The binder covers a patch of dihydrofolate reductase from Ignavibacteriota made of a loop, the lysine-rich helix that follows it, and the end of a second helix with its adjoining loop. The patch mixes hydrophobic side chains with charged ones and exposed backbone groups. The binder is a helical minibinder of 92 residues.

Target sequence: MEIIIIAAIANNNIIGKDGTIPWHSKEDFKHFKETTLGFPIIMGRKTFQSIGKPLVKRKNIIITRDKNYIYNHEDVFVFNDLINSIEFCRGENYEKVFIIGGAEIYIQALKFADRLIISHMKLETEGDTFFPEFENEWKVELSKDYNDFILKEWVRK

Starting binder sequence: DLEDEIDEILEEFLAAIEIEMEDEDDADAAWFYMNSAFNQFQEIYDKDPDASEKKFIKNYRKMAKDFDFTEKEEKIFAKFIEDIIELFRKYQ

Backbone model:
């Protein structure tokens, strides 16, 4: 099973500001949807709140330390740690699993990921939430130019 | 209560964008970014209602430009923002 981090980052690895995404891209959202469709997506509870409802045609996996957190939906699964959620996906024989954020989940997942699929946004903004530094241990395997971003797929050196 | 009234405004808004936005991917993207902005609004509101409202409107204006909203789309999103702000002022 391939463990994949998917993220959109601006200058200085910014992923957020004041609990929101400080940019809007139809092109990046479409890329995200097409890339993750049919596969499990793993996210922190705060990221799930930002999405607002389960993403269709995907197993939605929420990581939270709140033992009382419950979300009643056939496509939603709640775990208290990242490793157990990944092993659950492996036991279900999925070819891929996607880690979709936020910052705390990205930091943990970077240790286990096989691939980073990163939209390097063509903009500069201020931010207070960052994707972890990674470039010392990762190399670009593929680069593709879009209107709003440069897509780079990174693999371990 | 506040949560029930939020749900009513959200239901009306989601129905409106489903009708008016022809491209389903565009509608899904617009919902994703607007819901993110609404969560920011809620997180800030208790501490600084004026800053929360200003940021919410600023995020909408940026989104409207980035998405190149039609006049009808702008009306739907503006109504949602106005209804949310009015609701939170009522419960302040």
């Amino acid at each position: 099973m391939e463990i994949i981090i998917i993220a959109a980052i601006a200058n200085n690895n910014i992923i957020g500001k004041d609990g929101t995404i400080p940019w809007h891209s139809k092109e990046d959202f479409k890329h995200f949807k097409e890339t993750t469709l049919g596969f499990p997506i793993i996210m922190g509870r705060k990221t799930f709140q930002s999405i607002g409802k389960p993403l269709v045609k995907r197993k939605n996996i929420i990581i939270t330390r709140d033992k009382n957190y419950i979300y009643n939906h056939e496509d939603v699964f709640v775990f208290n740690d990242l490793i157990n959620s990944i092993e659950f996906c492996r036991g279900e024989n999925y070819e891929k699993v996607f880690i979709i954020g936020g910052a705390e989940i990205y930091i943990q997942a970077l240790k286990f990921a096989d691939r980073l699929i990163i939209s390097h946004m063509k903009l500069e903004t201020e931010g207070d939430t960052f994707f972890p530094e990674f470039e010392n241990e990762w190399k670009v395997e593929l680069s593709k130019d879009y209107n709003d971003f440069i897509l780079k797929e990174w693999v371990r050196k | 209560d506040l949560e029930d009234e939020i749900d009513e405004i959200l239901e009306e808004f989601l129905a409106a964008i489903e009708i008016e936005m022809e491209d389903e991917d565009d509608a899904d993207a617009a919902w994703f970014y607007m819901n993110s902005a609404f969560n920011q609004f809620q997180e800030i509101y208790d501490k600084d209602p004026d800053a929360s409202e200003k940021k919410f409107i600023k995020n909408y204006r940026k989104m409207a430009k980035d998405f190149d909203f039609t006049e009808k789309e702008e009306k739907i999103f503006a109504k949602f923002i106005e209804d949310i702000i009015e609701l939170f002022r009522k419960y302040q």

At the start, the binder's second helix makes most of the contacts, including those with target Ile21, Phe29 and Ile51, while its third helix lies against target His24 and Lys26. Every structure and every verdict on binding here comes from computation, not measurement. Each mutant is built on the running best and compared with it, beginning with the starting design.

## Mutant 1: Y33D+N35D

Y33D+N35D is predicted to be a large regression from the running best. Binder Tyr33 normally rests against target Ile21 and His24 and hydrogen-bonds to the backbone of Ser25, while binder Asn35 bonds to the backbone of target Gln49 and Ser50. The mutant cannot be placed reliably on the target. Losing an aromatic ring and drawing two carboxylates out of water are plausible costs.

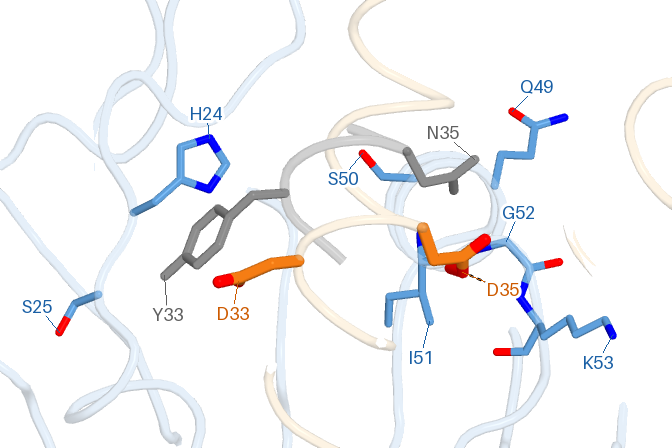
N35D and Y33D, with old side chains gray and new ones orange, near target His24, Ser25, Gln49 and Ser50 in blue. Dashes in these pictures mark polar contacts in a single prediction; the discussion ignores those that don't recur across predictions.

## Mutant 2: Y33V+Q40E+E43A+K62H

Given Y33V+Q40E+E43A+K62H, predicted binding drops sharply. Binder Val33 and His62 still touch target His24, but valine loses the tyrosine's other contacts. Binder Glu40 gives up a hydrogen bond to the backbone of target Asp18 and brings a like charge close to that residue, which probably repels it. Binder Ala43 cannot keep the salt bridge to target Lys46.

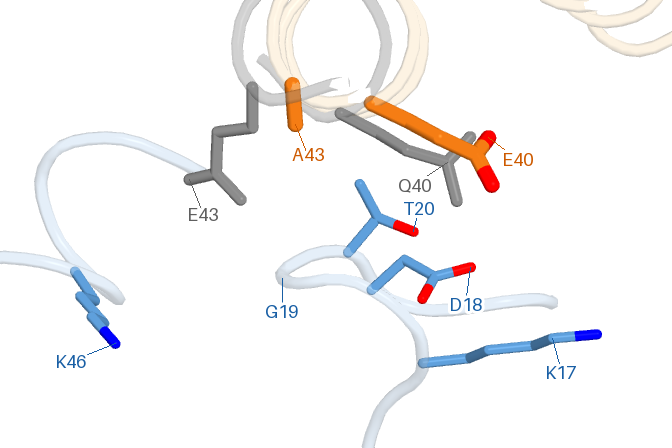
Q40E and E43A with target Asp18, Thr20 and Lys46.

## Mutant 3: N39Q+D66H

N39Q+D66H is expected to leave affinity about intact, and the running best stays. The longer binder Gln39 trades a hydrogen bond to the backbone of target Gln49 for bonds to Lys46 and Ser50. Binder His66 stays against target His24 but lacks the aspartate's hydrogen bond. Gains and losses may cancel.

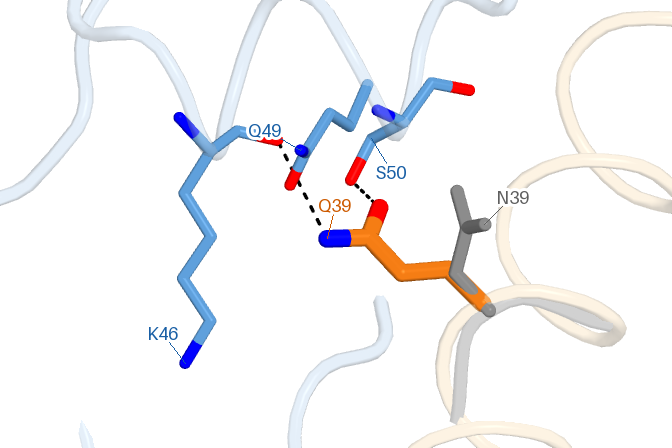
N39Q with target Lys46, Gln49 and Ser50.

## Mutant 4: A29S+Y33F+K62M+M63I

The computed effect of A29S+Y33F+K62M+M63I is unfavorable for binding. Binder Ser29 still meets target Phe29, and binder Met62 and Ile63 still meet target His24. Binder Phe33 also reaches that histidine, but it loses target Ile21 and has no hydroxyl to offer the backbone of Ser25. This suggests that the hydroxyl matters, although four swaps share the result.

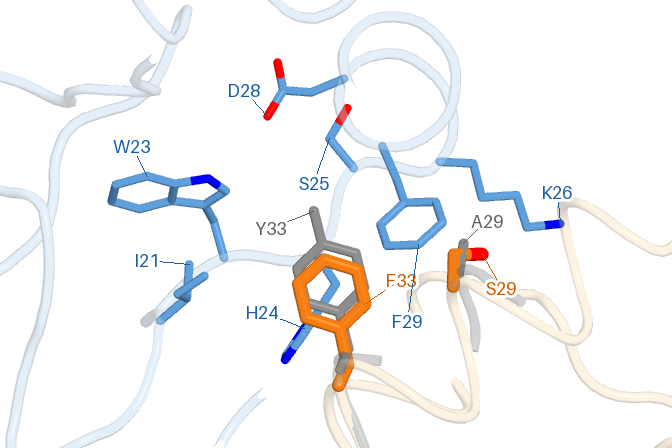
Y33F and A29S with target Ile21, His24, Ser25 and Phe29.

## Mutant 5: D26E+N39H+K62S+F67R

D26E+N39H+K62S+F67R strongly disfavors modelled binding. Binder Glu26 loses the salt bridge to target Lys26, binder His39 loses the hydrogen bond to target Gln49, and binder Ser62 makes no lasting contact. Binder Arg67 hydrogen-bonds to target His24 but lets go of Lys26, a poor neighbor for another positive charge. New salt bridges elsewhere apparently do not compensate.

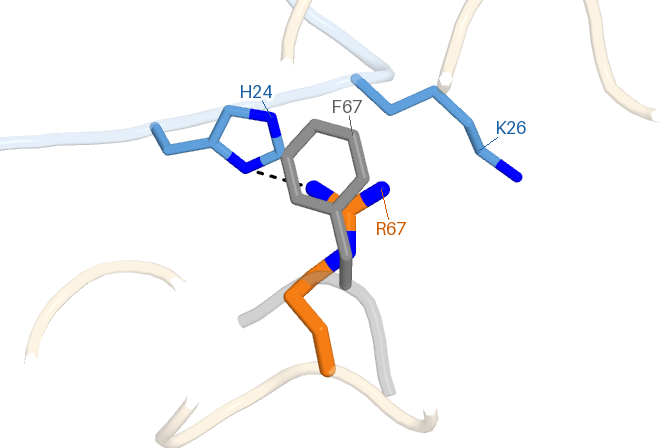
F67R with target His24 and Lys26.

## Mutant 6: A29Y+Q40D

A29Y+Q40D is a large predicted step back from the running best. Binder Ala29 touches only target Phe29, whereas tyrosine also reaches His24, Ser25 and Lys26. Meanwhile binder Tyr33 loses target Ile21 and its bond to Ser25, so the new ring seems to compete with the old one. Binder Asp40 also forfeits the hydrogen bond to target Asp18. A residue can gain contacts while the design gets worse.

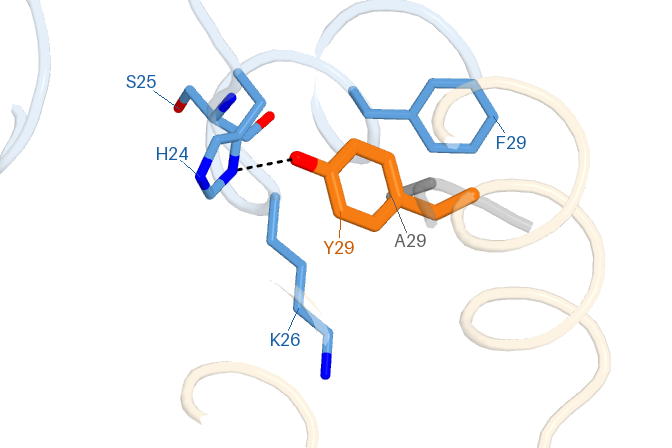
A29Y with target His24, Ser25, Lys26 and Phe29.

## Mutant 7: I17L+N35A

With I17L+N35A, predicted binding rises, and both swaps enter the running best. Binder position 17 has no stable target contact before or after. Binder Ala35 surrenders the asparagine's hydrogen bonds and only grazes target Ser50, Ile51 and Gly52. Binder Ser36 gains a backbone-to-backbone hydrogen bond with target Ser50, and binder Asn39 settles against the same serine, releasing its bond to target Gln49. A smaller side chain may let the helix seat better, though neither swap is tested alone.

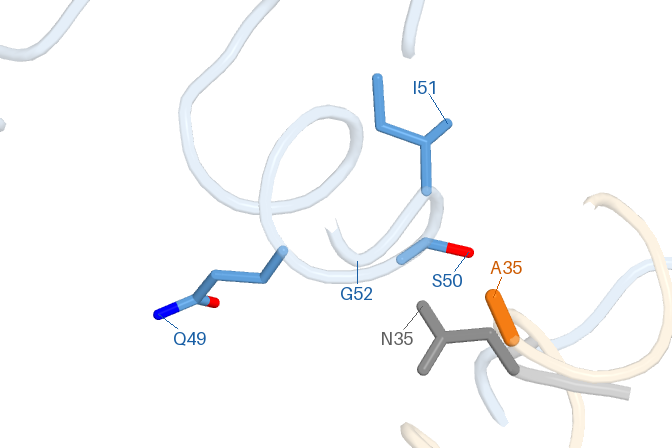
N35A with target Gln49, Ser50, Ile51 and Gly52.

## Mutant 8: M63I+F67L

M63I+F67L is expected to leave affinity much as it is, and is not carried forward. Binder Ile63 lies against target His24 as methionine does. Binder Leu67 keeps target His24 and Lys26, adding contact with Ser25 and a hydrogen bond from its own backbone to Lys26. An aromatic ring appears dispensable here.

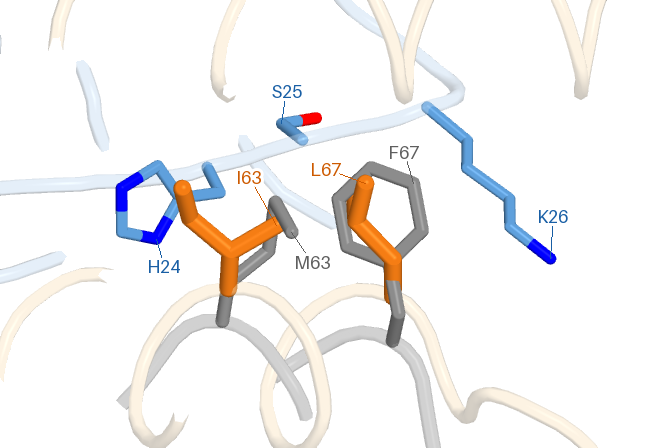
F67L and M63I with target His24, Ser25 and Lys26.

## Mutant 9: F32Y+F67M

The predicted effect of F32Y+F67M is neutral for binding, so the running best stands. Binder Tyr32 meets target Ile21, Phe29 and Ile51 just as phenylalanine does, and binder Met67 still covers target His24 and Lys26. Both swaps preserve nonpolar bulk, which probably explains the tolerance.

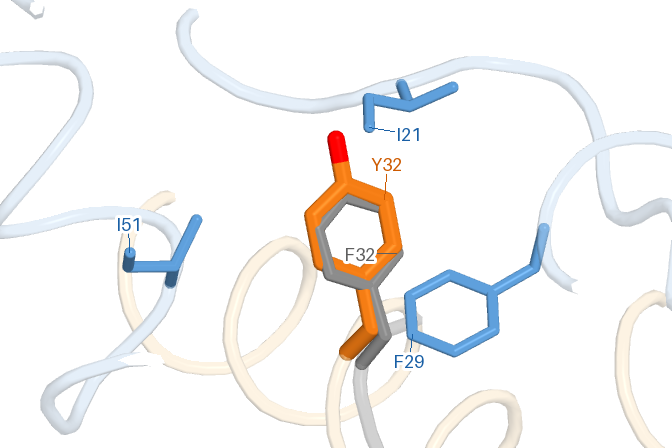
F32Y with target Ile21, Phe29 and Ile51.

## Mutant 10: A29W+S36H+N39L+K62Q

A29W+S36H+N39L+K62Q weighs heavily against computed binding, and no dependable complex emerges. In the running best, binder Ala29 sits against target Phe29, and binder Ser36 hydrogen-bonds to target Thr20, Ile21 and Ser50. Rings at these small positions may crowd the interface. The other swaps alter side chains that touch target Ser50 and His24, and could also contribute.

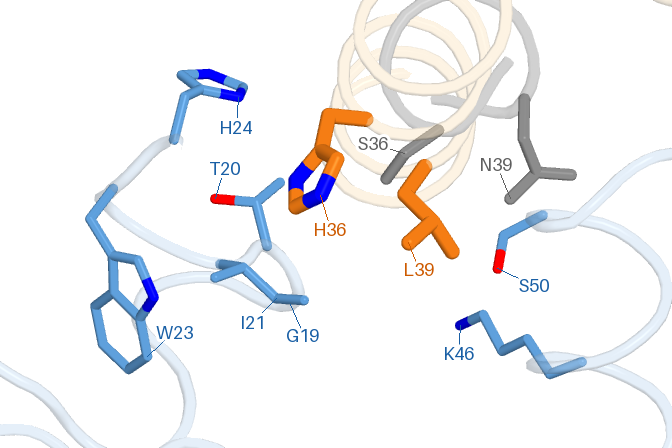
S36H and N39L with target Thr20, Ile21, Lys46 and Ser50.

## Mutant 11: D25W+F67N

D25W+F67N is modelled as a severe regression, with no trustworthy bound arrangement. Tryptophan cannot reproduce the salt bridge from binder Asp25 to target Lys33. Asparagine offers target His24 and Lys26 much less nonpolar surface than binder Phe67 does. Either loss could matter.

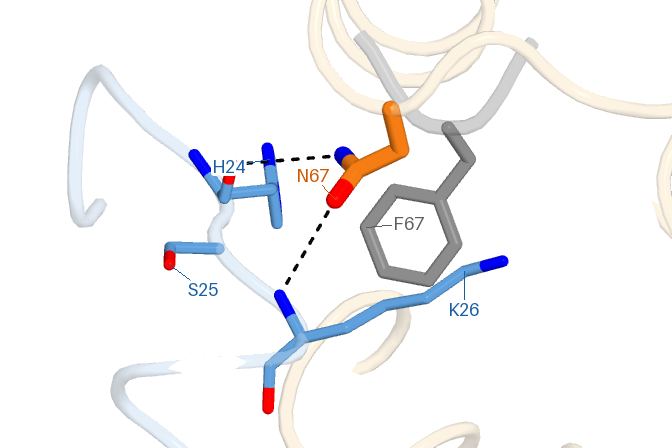
F67N with target His24, Ser25 and Lys26.

## Mutant 12: L14Y+D25Q+Y33H+K62F

Given L14Y+D25Q+Y33H+K62F, predicted binding falls steeply, and the new contacts are too uncertain to read. Binder His33 is probably too short to bond to the target's Ser25 backbone as tyrosine does, and binder Gln25 has no charge to pair with target Lys33. The effects of the new rings at binder positions 14 and 62, previously beside target Lys53 and His24, are unknown.

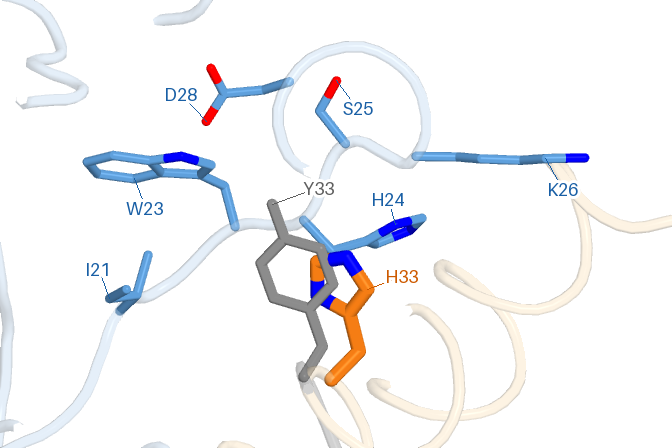
Y33H with target Ile21, His24 and Ser25.

## Mutant 13: D26W+Y33S

D26W+Y33S is expected to lower affinity greatly, and the binder finds no convincing placement. Binder Trp26 lacks the charge that pairs aspartate with target Lys26. Binder Ser33 has a hydroxyl, but without the ring it is unlikely to span target Ile21, His24 and Ser25.

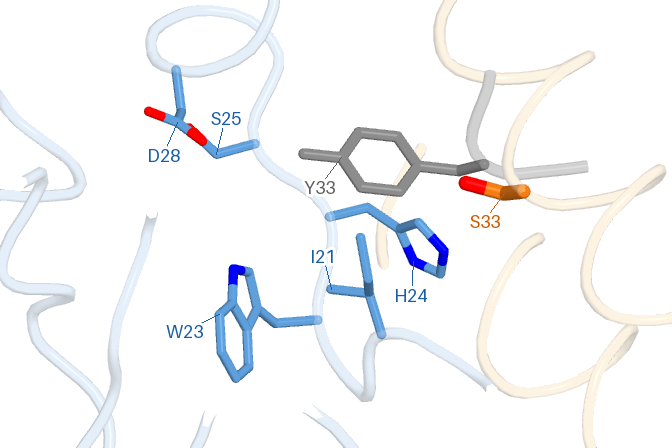
Y33S with target Ile21, Trp23, His24 and Ser25.

## Mutant 14: A29Y+E43R

The modelled effect of A29Y+E43R is highly unfavorable for binding. Binder Tyr29 again reaches beyond target Phe29 to bond with His24 and Ser25. Again binder Tyr33 loses target Ile21, and binder Asp26 no longer nestles against target Lys26. Binder position 43 moves from brushing target Gln49 to touching Gly19. The repeated pattern points to crowding by the added tyrosine, although that swap never appears alone.

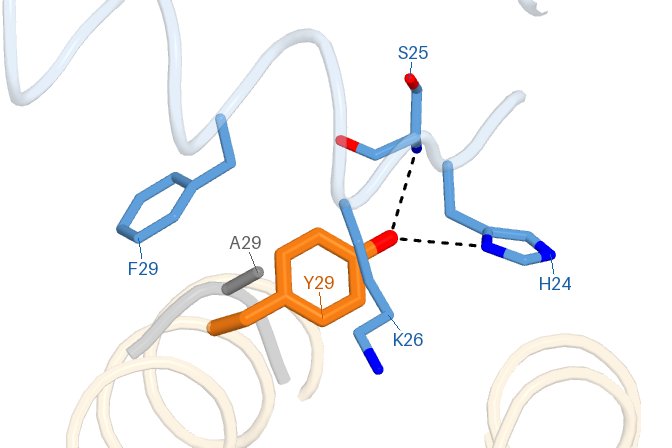
A29Y beside target His24, Ser25, Lys26 and Phe29.

## Mutant 15: W31F+S36N

W31F+S36N favors predicted binding, and both swaps join the running best. Binder Phe31 leans on target Lys53 as tryptophan does. Binder Asn36 keeps the bonds to the backbone of target Ile21 and Ser50, but loses the serine's other hydrogen bonds and now rests against target Thr20. These contacts do not clearly explain the gain.

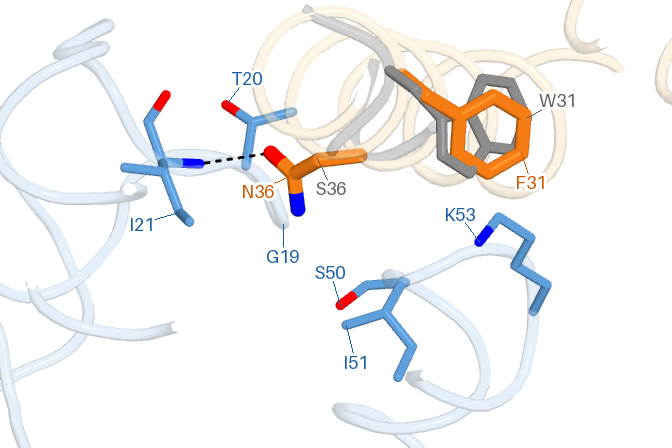
S36N and W31F with target Thr20, Ile21, Ser50 and Lys53.

## Mutant 16: E3Q+L14E+Q40A+M63I

E3Q+L14E+Q40A+M63I is a predicted improvement on the running best, and all four swaps are kept. Binder Glu14 retains the leucine's contact with target Lys53 and adds a salt bridge. Binder Ala40 drops the hydrogen bond to target Asp18 and merely skims that loop. Binder Ile63 stays on target His24 while binder Lys62 leaves it, and binder Gln3 makes no lasting contact. The new charge pair is a plausible cause, but it is not isolated.

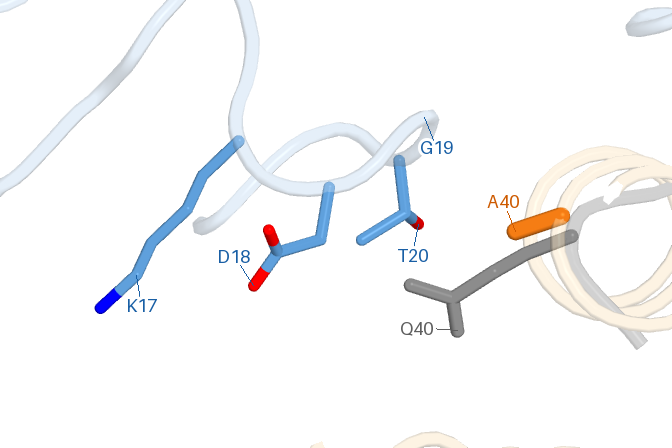
Q40A with target Asp18, Gly19 and Thr20.

## Mutant 17: A29W+F32I

With A29W+F32I, computed binding drops far, and no reliable complex is found. Binder Trp29 probably overfills the space that alanine occupies beside target Phe29. Binder Ile32, though hydrophobic, may not bridge target Ile21, Phe29 and Ile51 as a flat ring does.

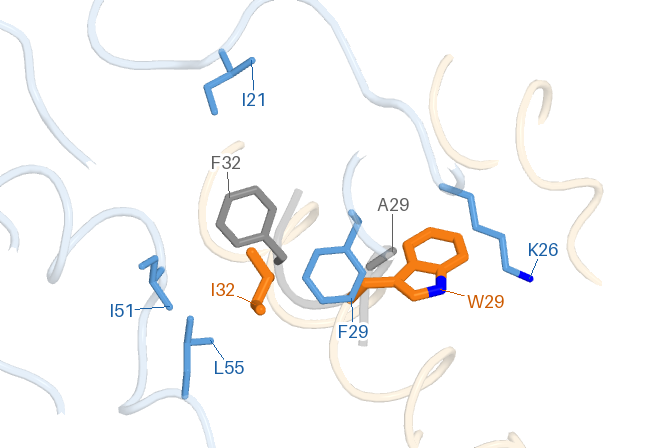
F32I and A29W with target Ile21, Phe29 and Ile51.

## The overall best

Mutant 16 is the overall best and is predicted to bind far better than the start. It carries E3Q+L14E+I17L+W31F+N35A+S36N+Q40A+M63I.

Final binder sequence: DLQDEIDEILEEFEAALEIEMEDEDDADAAFFYMANAFNAFQEIYDKDPDASEKKFIKNYRKIAKDFDFTEKEEKIFAKFIEDIIELFRKYQ

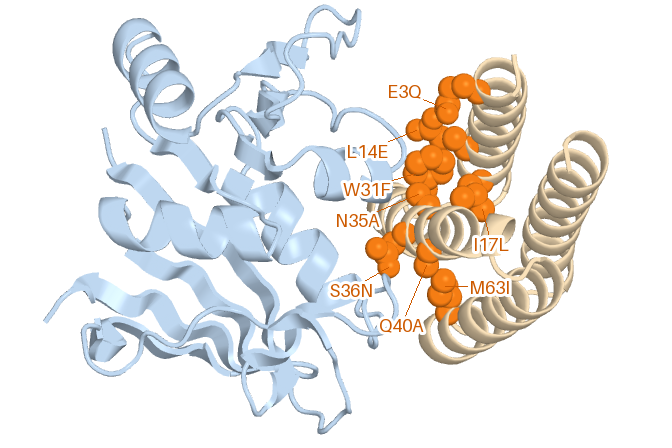
The final complex, with the target pale blue, the binder pale orange and side chains that differ from the start as orange spheres.

## What this target wants

Because the swaps come in groups, each positional preference is an inference. At the center, the predictions favor phenylalanine or tyrosine at binder position 32, against target Ile21, Phe29 and Ile51. They favor tyrosine at binder position 33, supplying both a ring and a hydrogen bond to the target's Ser25 backbone, and alanine at binder position 29. Every mutant that replaces either of these last two fares worse.

Further along the binder's second helix, the predictions favor alanine at 35 and 40, asparagine at 36 to engage the target's backbone, and an amide at 39. Over target His24, they accept methionine or isoleucine at binder position 63, and phenylalanine, leucine or methionine at 67. At the rim they favor acids facing lysines: binder Glu14 with target Lys53, binder Asp26 with target Lys26, and binder Asp25 and Asp28 with target Lys33.

In the binder, the predictions argue against bulky rings at 29, an acid at 40 near target Asp18, polar or charged side chains at 67, and giving up the aspartates at 25 and 26.